Shaping a nanobody against an Actinomycetes DUF6881 domain-containing protein

The surface that the nanobody covered on this DUF6881 domain-containing protein combined a hydrophobic patch, largely on strands, with loops rich in acidic side chains and a short stretch of helix.

Target sequence: MRYLRVEWHHDFPEEPVKLYSEIDDEGYELRKVQVFRDERLERADAETETAATGLSEVPIGPVEEIDAQEEFSASTITRAEFEHIWSRAAGPGDEPGPVTR

Starting nanobody: EVQLLESGGGLVQPGGSLRLSCAASGFNFGYSLMSWVRQAPGKGPEWVSGIILITRSIYYADSVKGRFTISRDNSKNTLYLQMNSLRAEDTAVYYCAKIRLDDIETGLGYRGQGTLVTVSS

Folding the sequences together gives this model.
């Protein structure tokens, strides 16, 4: 099991600018969080997705190959770091972490 | 090393169909922005369609919406462009490109050598 944070440098108005992934030993995403340009969070797993956020249909390669691409900055993160952003990405009125008050 | 090989072009009558293929290697296919770009004789490059594989987002130029379909075969690292209802103005060399968005309007990032599509009676 590995956990990634990927920053995506682009000018699309509606694509995410950061992606967080939980990845199994075969390279497939189990959970994903996407952060959009307006700082909105969306998440997905095998049972739940949105119109804009769903699991990759291809294996995710080594973090070094992602980071070598000009448009991406990628690093490994801890499970605790992933669980934190996963909790913050819960839908409206359903956020499991600290709520905005 | 990024390698892109287009195929499937040819001569076709107006109203006909073709399927273009792009075999890709040398990069992480999952974290890729892949596009079809075409260049008609004497014109600059025109972006046709794109797919962002990590988000599964698909985009089309207005000139091809409803007629062209971009798709992929993950097991073969292959990108496709299904072109239906072809018109004379679709005549061009079609390139598969691994391209940054800011490069679409100014040129191609990584691209193959292209495949010629000629739509003529």
């Amino acid at each position: 099991m590995r956990y990634l944070r990927v920053e995506w440098h682009h000018d699309f108005p509606e694509e995410p600018v950061k992606l967080y992934s939980e990845i199994d030993d075969e390279g497939y995403e189990l959970r994903k969080v996407q952060v959009f340009r307006d700082e909105r969070l969306e998440r997905a797993d095998a049972e739940t997705e949105t119109a804009a956020t769903g699991l990759s249909e291809v294996p995710i390669g080594p973090v070094e190959e992602i980071d070598a691409q000009e448009e991406f900055s990628a690093s490994t993160i801890t499970r605790a770091e992933f669980e934190h952003i996963w909790s913050r990405a819960a839908g409206p009125g359903d956020e499991p972490g600290p709520v905005t008050r | 090393e990024v390698q892109l090989l287009e195929s499937g072009g040819g001569l076709v009558q107006p109203g006909g169909s073709l399927r273009l293929s792009c075999a890709a290697s040398g990069f992480n296919f999952g974290y890729s922005l892949m596009s079809w770009v075409r260049q008609a004789p004497g014109k600059g490059p025109e972006w046709v369609s794109g797919i962002i594989l990590i988000t599964r987002s698909i985009y089309y130029a207005d000139s091809v919406k409803g007629r062209f379909t971009i798709s992929r075969d993950n097991s073969k690292n292959t990108l496709y462009l299904q072109m239906n209802s072809l018109r004379a103005e679709d005549t061009a060399v079609y390139y598969c490109a691994k391209i940054r968005l800011d490069d679409i309007e100014t040129g191609l990032g990584y691209r193959g050598q292209g495949t010629l599509v000629t739509v003529s009676s």

All structures were computed, and every statement about binding came from a prediction for the interface, never a measurement. Numbering is sequential along each chain, without an antibody scheme.

At the start, binder Tyr31 in CDR1 lay on the hydrophobic patch, CDR2 engaged target Glu15, Glu49 and Glu57, and CDR3 reached target Phe12 and Glu71. Each variant added mutations to the running best, initially this nanobody, and was compared with it.

1. In p.Tyr31Phe + p.Leu33Phe, the tyrosine had rested on target Val6, Ile60, Ile66 and Phe72, while the leucine had no steady partner. Predicted affinity rose, making this the running best. Binder Phe31 kept the packing but lost a backbone hydrogen bond to target Gln69. Binder Phe33 made no steady contact, but binder Ile54 and Leu101 gained packing, suggesting an indirect benefit.

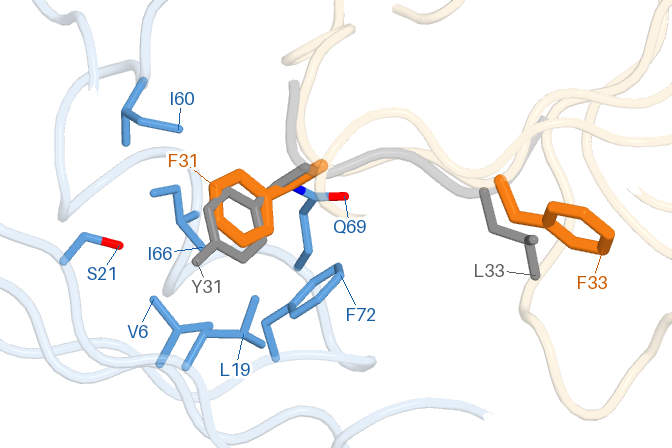
The p.Tyr31Phe + p.Leu33Phe sites, with old side chains gray, new ones orange, and target residues, including Val6, Ile66 and Phe72, blue. Each close-up shows one of several predicted models, with close polar atoms joined by dashes; only those that persist from model to model count as bonds in the text.

2. Before p.Asn28Phe + p.Arg56Asn, the asparagine had grazed the target around Glu65, and the arginine had formed salt bridges with target Glu49 and Glu57. The pair was predicted to weaken binding greatly. Binder Phe28 lay against target Gly61, Pro62 and Glu65, while binder Asn56 hydrogen-bonded to the backbone of target Leu55. Losing a positive charge beside glutamates was a likely cost.

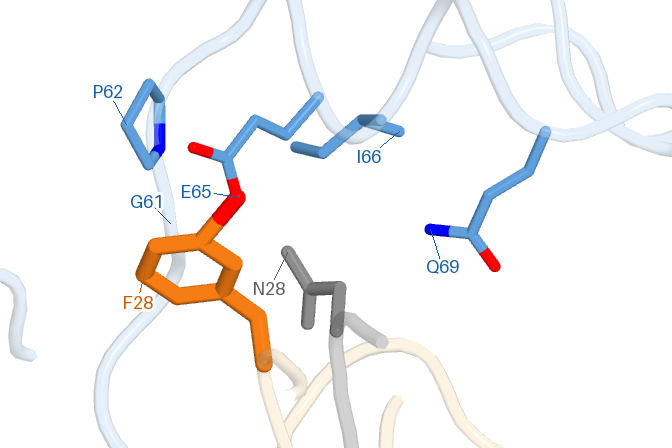
The p.Asn28Phe site with target Gly61, Pro62 and Glu65.

3. The variant p.Arg56His + p.Leu101Lys replaced the same salt-bridging arginine and a leucine nestled against target Trp8, His10, Phe12 and Glu15. Predicted affinity fell sharply. Binder His56 touched target Glu57 without a salt bridge, and binder Lys101 lay against target His9, His10 and Glu71. Lost charge pairing and lost cover for aromatic rings may both have mattered.

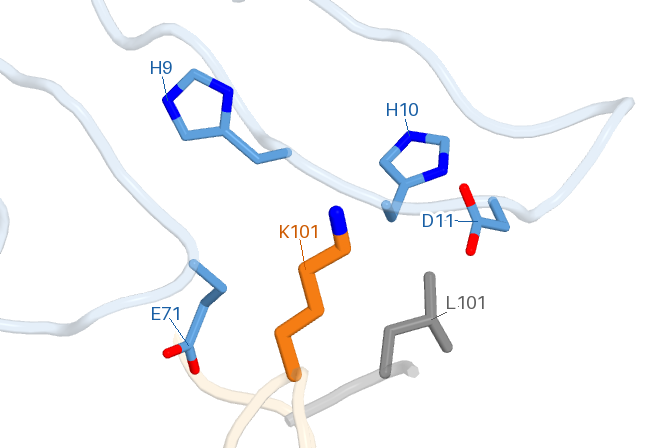
The p.Leu101Lys site with target His9, His10 and Glu71, the old binder overlaid on the new pose.

4. In p.Arg56Lys + p.Asp102Asn, that arginine changed alongside an aspartate that had touched target His10 and sat near the like-charged target Asp11. These mutations were predicted to strengthen binding and were carried forward. Binder Lys56 retained the bridge to target Glu57, and binder Asn102 added a hydrogen bond to target Asp11. The neutral amide probably relieved repulsion, although its effect was not isolated.

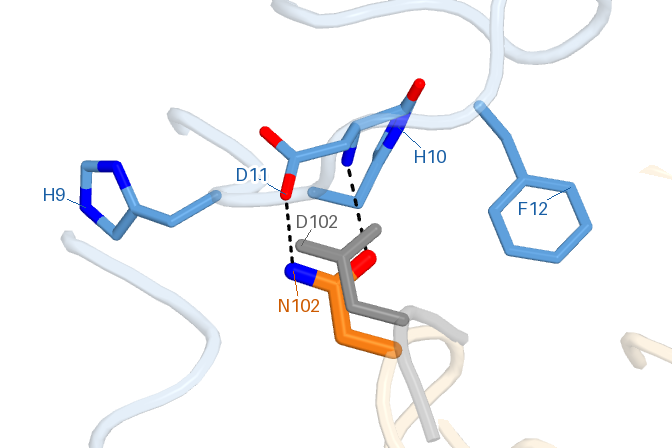
The p.Asp102Asn site with target His10, Asp11 and Phe12.

5. Next, p.Ile52Tyr + p.Lys56Tyr replaced an isoleucine touching target Trp8 and Glu15 and the lysine paired with target Glu57. A large fall in predicted affinity followed. Binder Tyr52 hydrogen-bonded to target Glu71, but binder Tyr56 merely rested on target Gly54, and binder Thr55 lost its bond to target Glu15. The rings apparently displaced useful polar interactions.

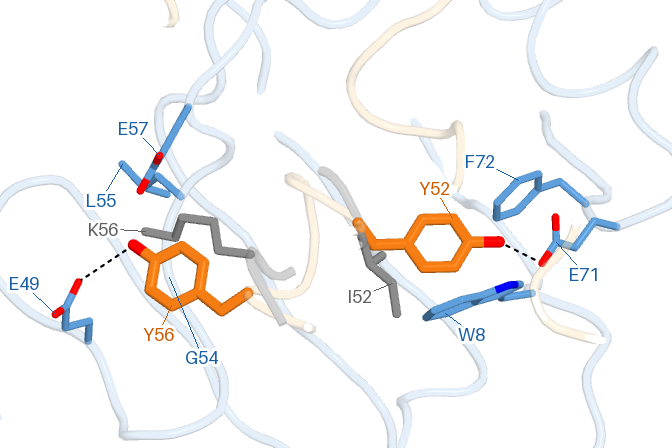
The p.Ile52Tyr + p.Lys56Tyr sites with target Trp8, Glu57 and Glu71.

6. With p.Leu53Gln + p.Ser57Tyr, the outgoing leucine had touched target Val58, and the serine had hydrogen-bonded to target Glu15. The variant was predicted to impair binding severely. Binder Gln53 only brushed target Ser56, and binder Tyr57 lay on target Ala52. Binder positions 55 and 57 both lost their bonds to target Glu15, a plausible cause.

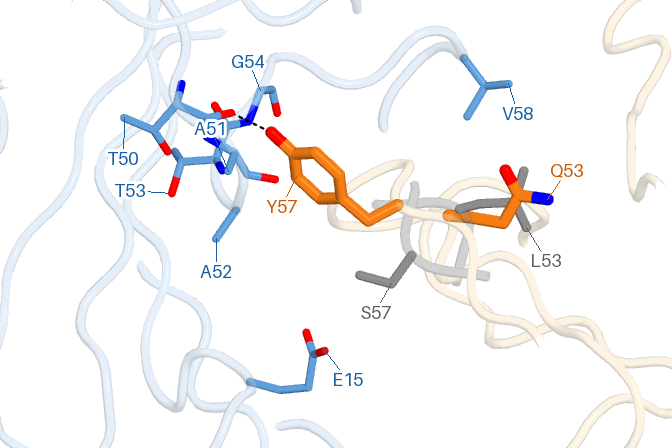
The p.Leu53Gln + p.Ser57Tyr sites with target Glu15, Ala52 and Val58.

7. The pair p.Leu53Glu + p.Lys56Arg altered the leucine on target Val58 and the lysine bridging to target Glu57. Predicted affinity was essentially unchanged, and the running best stood. Binder Arg56 bridged to target Glu49 and Glu57, but binder Glu53 brought a like charge near the latter, which lost its bridge to binder Arg72. Gains and losses may have cancelled.

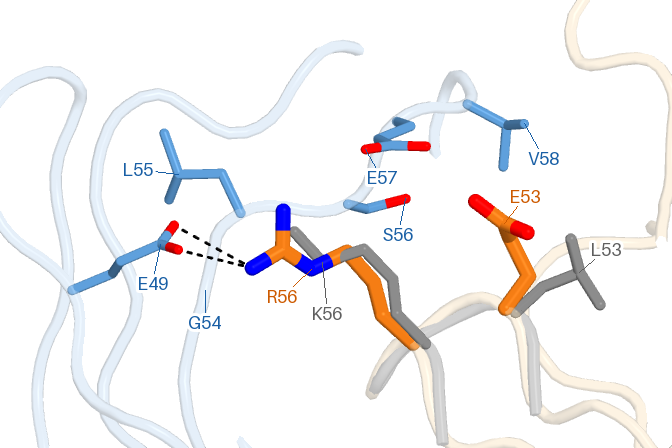
The p.Leu53Glu + p.Lys56Arg sites with target Glu49, Glu57 and Val58.

8. In p.Gly30Ala + p.Phe31Tyr, the glycine had skimmed target Val58 and Pro59, and the phenylalanine had covered target Val6, Ile60, Ile66 and Phe72. The pair was predicted to improve binding and became the running best. Binder Ala30 took over target Ile60, while binder Tyr31 reached target Leu19 and regained its backbone bond to target Gln69. Together they seemed to cover the hydrophobic patch more fully.

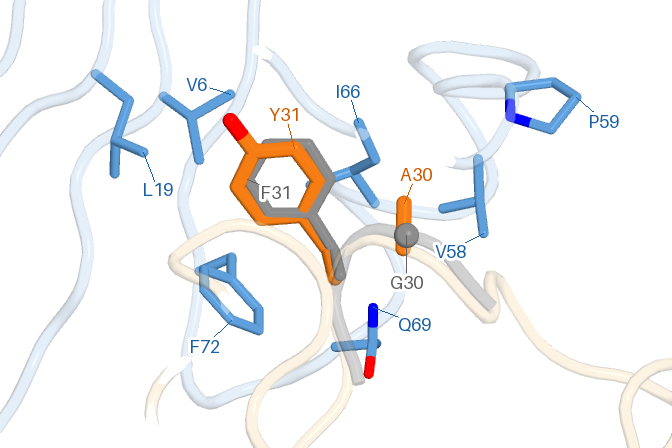
The p.Gly30Ala + p.Phe31Tyr sites with target Val6, Leu19 and Gln69.

9. Before p.Asn28Leu + p.Ile52Tyr, the asparagine had hydrogen-bonded to the backbone of target Ile60, and the isoleucine had touched target Trp8 and Glu15. Predicted affinity fell steeply. Binder Leu28 met target Glu65 and Ile66 but could not supply that bond. Binder Tyr52 again reached target Glu71; its presence in another large loss suggested a poor fit.

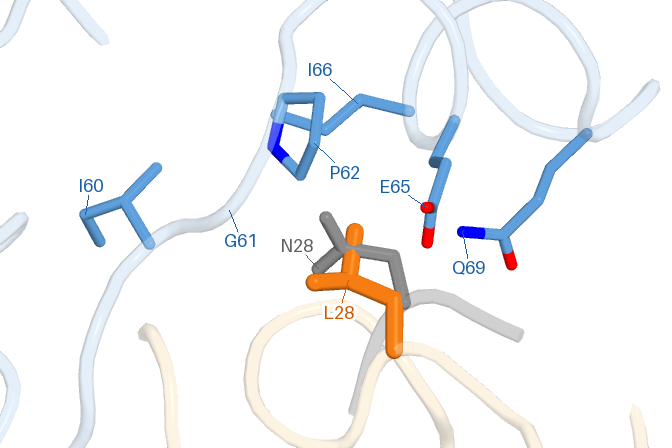
The p.Asn28Leu site with target Ile60, Glu65 and Ile66.

10. The variant p.Tyr31Arg + p.Ser57Phe exchanged the tyrosine on the hydrophobic patch and the serine bonded to target Glu15. It was predicted to weaken binding greatly. No reliable pose emerged, so contacts could not explain the result. On chemistry alone, burying a charge and removing a hydrogen-bonding hydroxyl both looked costly.

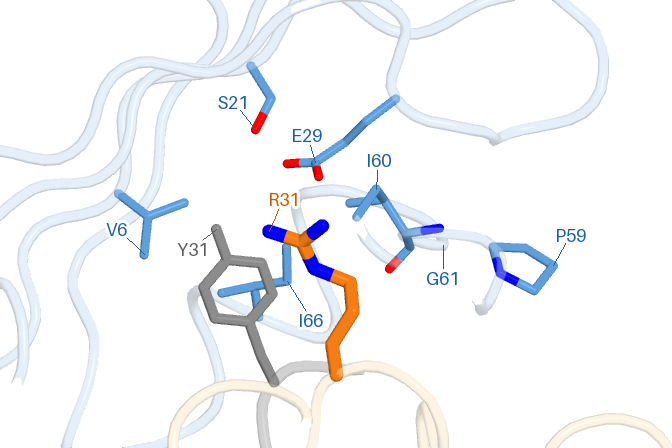
The p.Tyr31Arg site with target Val6, Ile60 and Ile66, the variant overlaid on the earlier design's pose.

11. In p.Ser57Lys + p.Leu101Trp, the serine had bonded to target Glu15, and the leucine had nestled among target Trp8, His10 and Phe12. Predicted affinity fell far, even though binder Lys57 formed a salt bridge with target Glu15. Binder Trp101 kept the aromatic neighbours but lost a backbone bond to target Glu71, and binder Asn102 loosened its hold on target Asp11. Either replacement may have been too large.

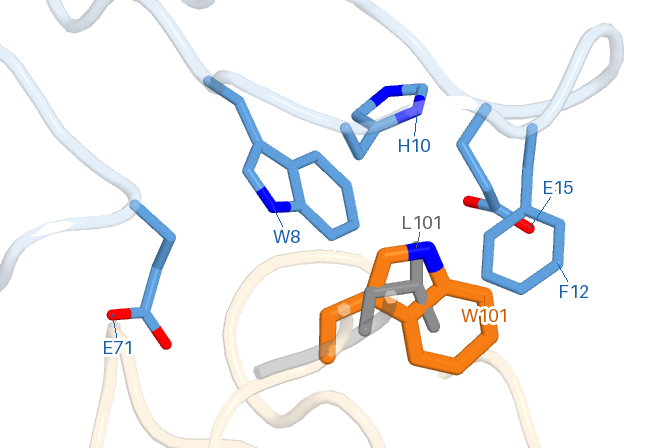
The p.Leu101Trp site with target Trp8, His10 and Phe12.

12. The mutations p.Ala30Tyr + p.Lys56Asn replaced the alanine on target Ile60 and the lysine paired with target Glu57. They were predicted to impair binding severely. Binder Tyr30 gained packing and a hydrogen bond to target Lys32, but binder Asn56 had no steady partner. The added contacts apparently could not offset the missing salt bridge, or the ring itself fitted poorly.

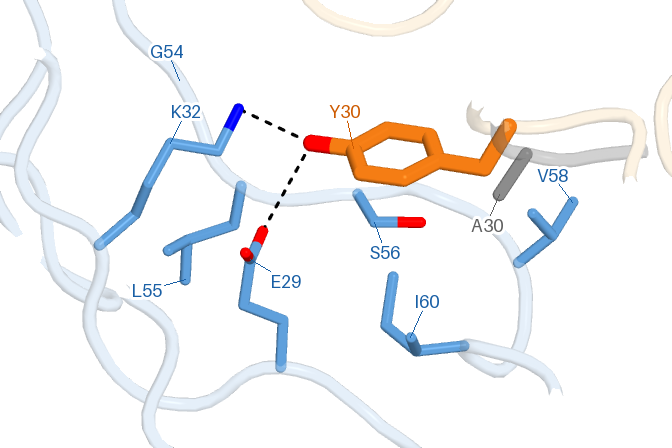
The p.Ala30Tyr site with target Lys32, Val58 and Ile60.

13. For p.Tyr31Met + p.Leu101His, the tyrosine had covered target Val6, Leu19, Ile66 and Phe72, and the leucine target Trp8, His10, Phe12 and Glu15. The fall in predicted affinity was large. Binder Met31 retained only target Ile66 and Phe72, and binder His101 only target Phe12. Thinner packing at both sites was the likely reason.

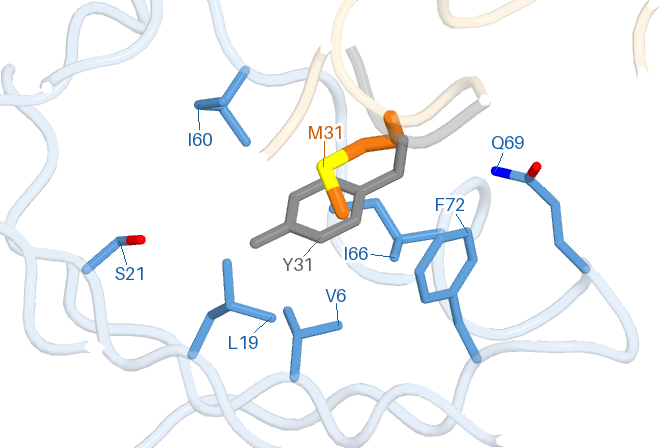
The p.Tyr31Met site with target Val6, Leu19, Ile66 and Phe72.

14. In p.Asn28Lys + p.Asn102Arg, the asparagines had hydrogen-bonded to target Ile60 and Asp11, respectively. Predicted affinity fell, though less steeply than in the other losses. Binder Lys28 scarcely reached the target, and binder Arg102 switched to a salt bridge with target Glu70. Positive charge seemed a poor substitute for well-placed amides, even on an acidic surface.

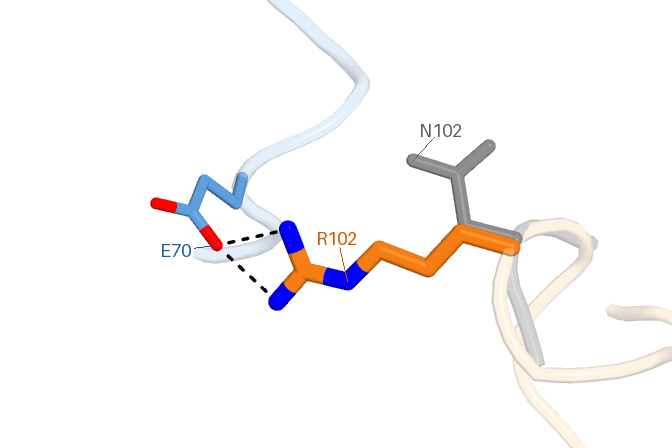
The p.Asn102Arg site with target Glu70, the old binder overlaid on the new pose.

15. Before p.Thr55Lys + p.Lys56Phe, the threonine had hydrogen-bonded to target Glu15, and the lysine had bridged to target Glu57. This variant was predicted to weaken binding sharply. Binder Lys55 formed a salt bridge with target Glu15, while binder Phe56 only grazed target Glu57. A charge moved one position along apparently could not do the same job.

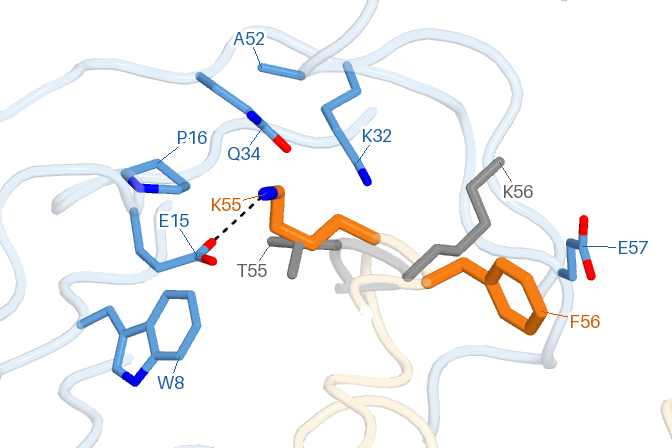
The p.Thr55Lys + p.Lys56Phe sites with target Glu15, Pro16 and Glu57.

16. The pair p.Ala30Tyr + p.Ile54Leu changed the alanine on target Ile60 and an isoleucine on target Leu19. Predicted affinity fell greatly. Binder Tyr30 again bonded to target Lys32, and binder Leu54 added target Trp8 and Phe72, so the new contacts did not explain the loss. As in variant 12, binder Tyr31 left target Leu19, perhaps crowded by the neighbouring ring.

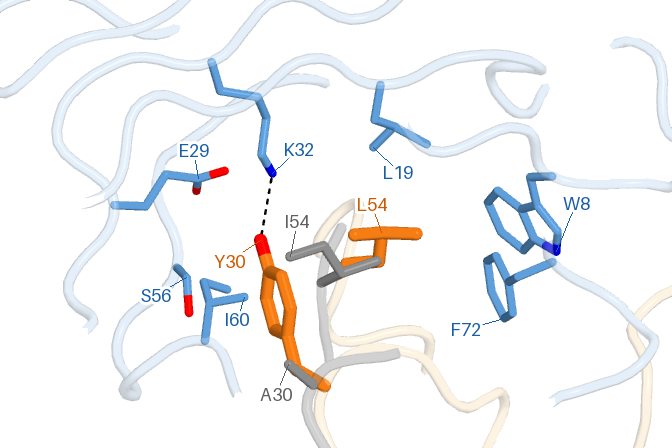
The p.Ala30Tyr + p.Ile54Leu sites with target Trp8, Leu19 and Lys32.

The overall best was variant 8, carrying p.Gly30Ala + p.Leu33Phe + p.Arg56Lys + p.Asp102Asn, with binder Tyr31 restored. Its interface was confidently modelled, and its predicted affinity stood far above that of the start.

Final nanobody: EVQLLESGGGLVQPGGSLRLSCAASGFNFAYSFMSWVRQAPGKGPEWVSGIILITKSIYYADSVKGRFTISRDNSKNTLYLQMNSLRAEDTAVYYCAKIRLNDIETGLGYRGQGTLVTVSS

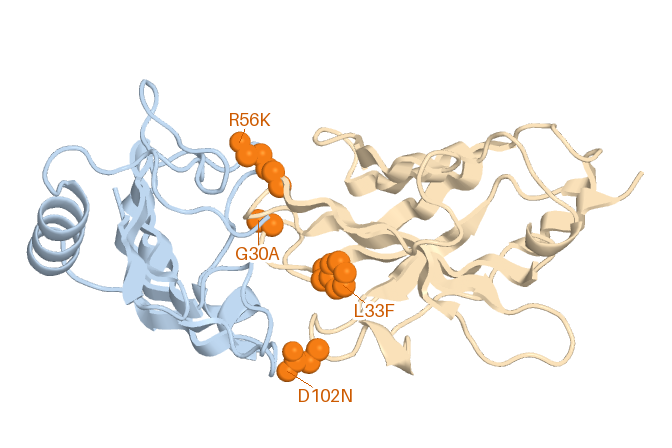
The whole final complex, with the target pale blue, the binder pale orange, and side chains differing from the start as orange spheres.

Because mutations came in pairs, preferences at single positions remained inferences. For packing, the predictions favored an aromatic ring at binder position 31 on the hydrophobic patch, a small alanine at 30, isoleucine at 52, and leucine at 101 among target Trp8, His10 and Phe12. Binder Phe33 possibly helped indirectly.

For polar contacts, they favored lysine or arginine at binder position 56 facing target Glu57, small hydroxyl side chains at 55 and 57 for target Glu15, and neutral amides at 28 and 102 for target Ile60 and Asp11. They argued against bulky replacements at binder positions 30, 52 and 57, removing the charge at 56, and trading a fitted hydrogen bond or hydrophobic contact for extra positive charge.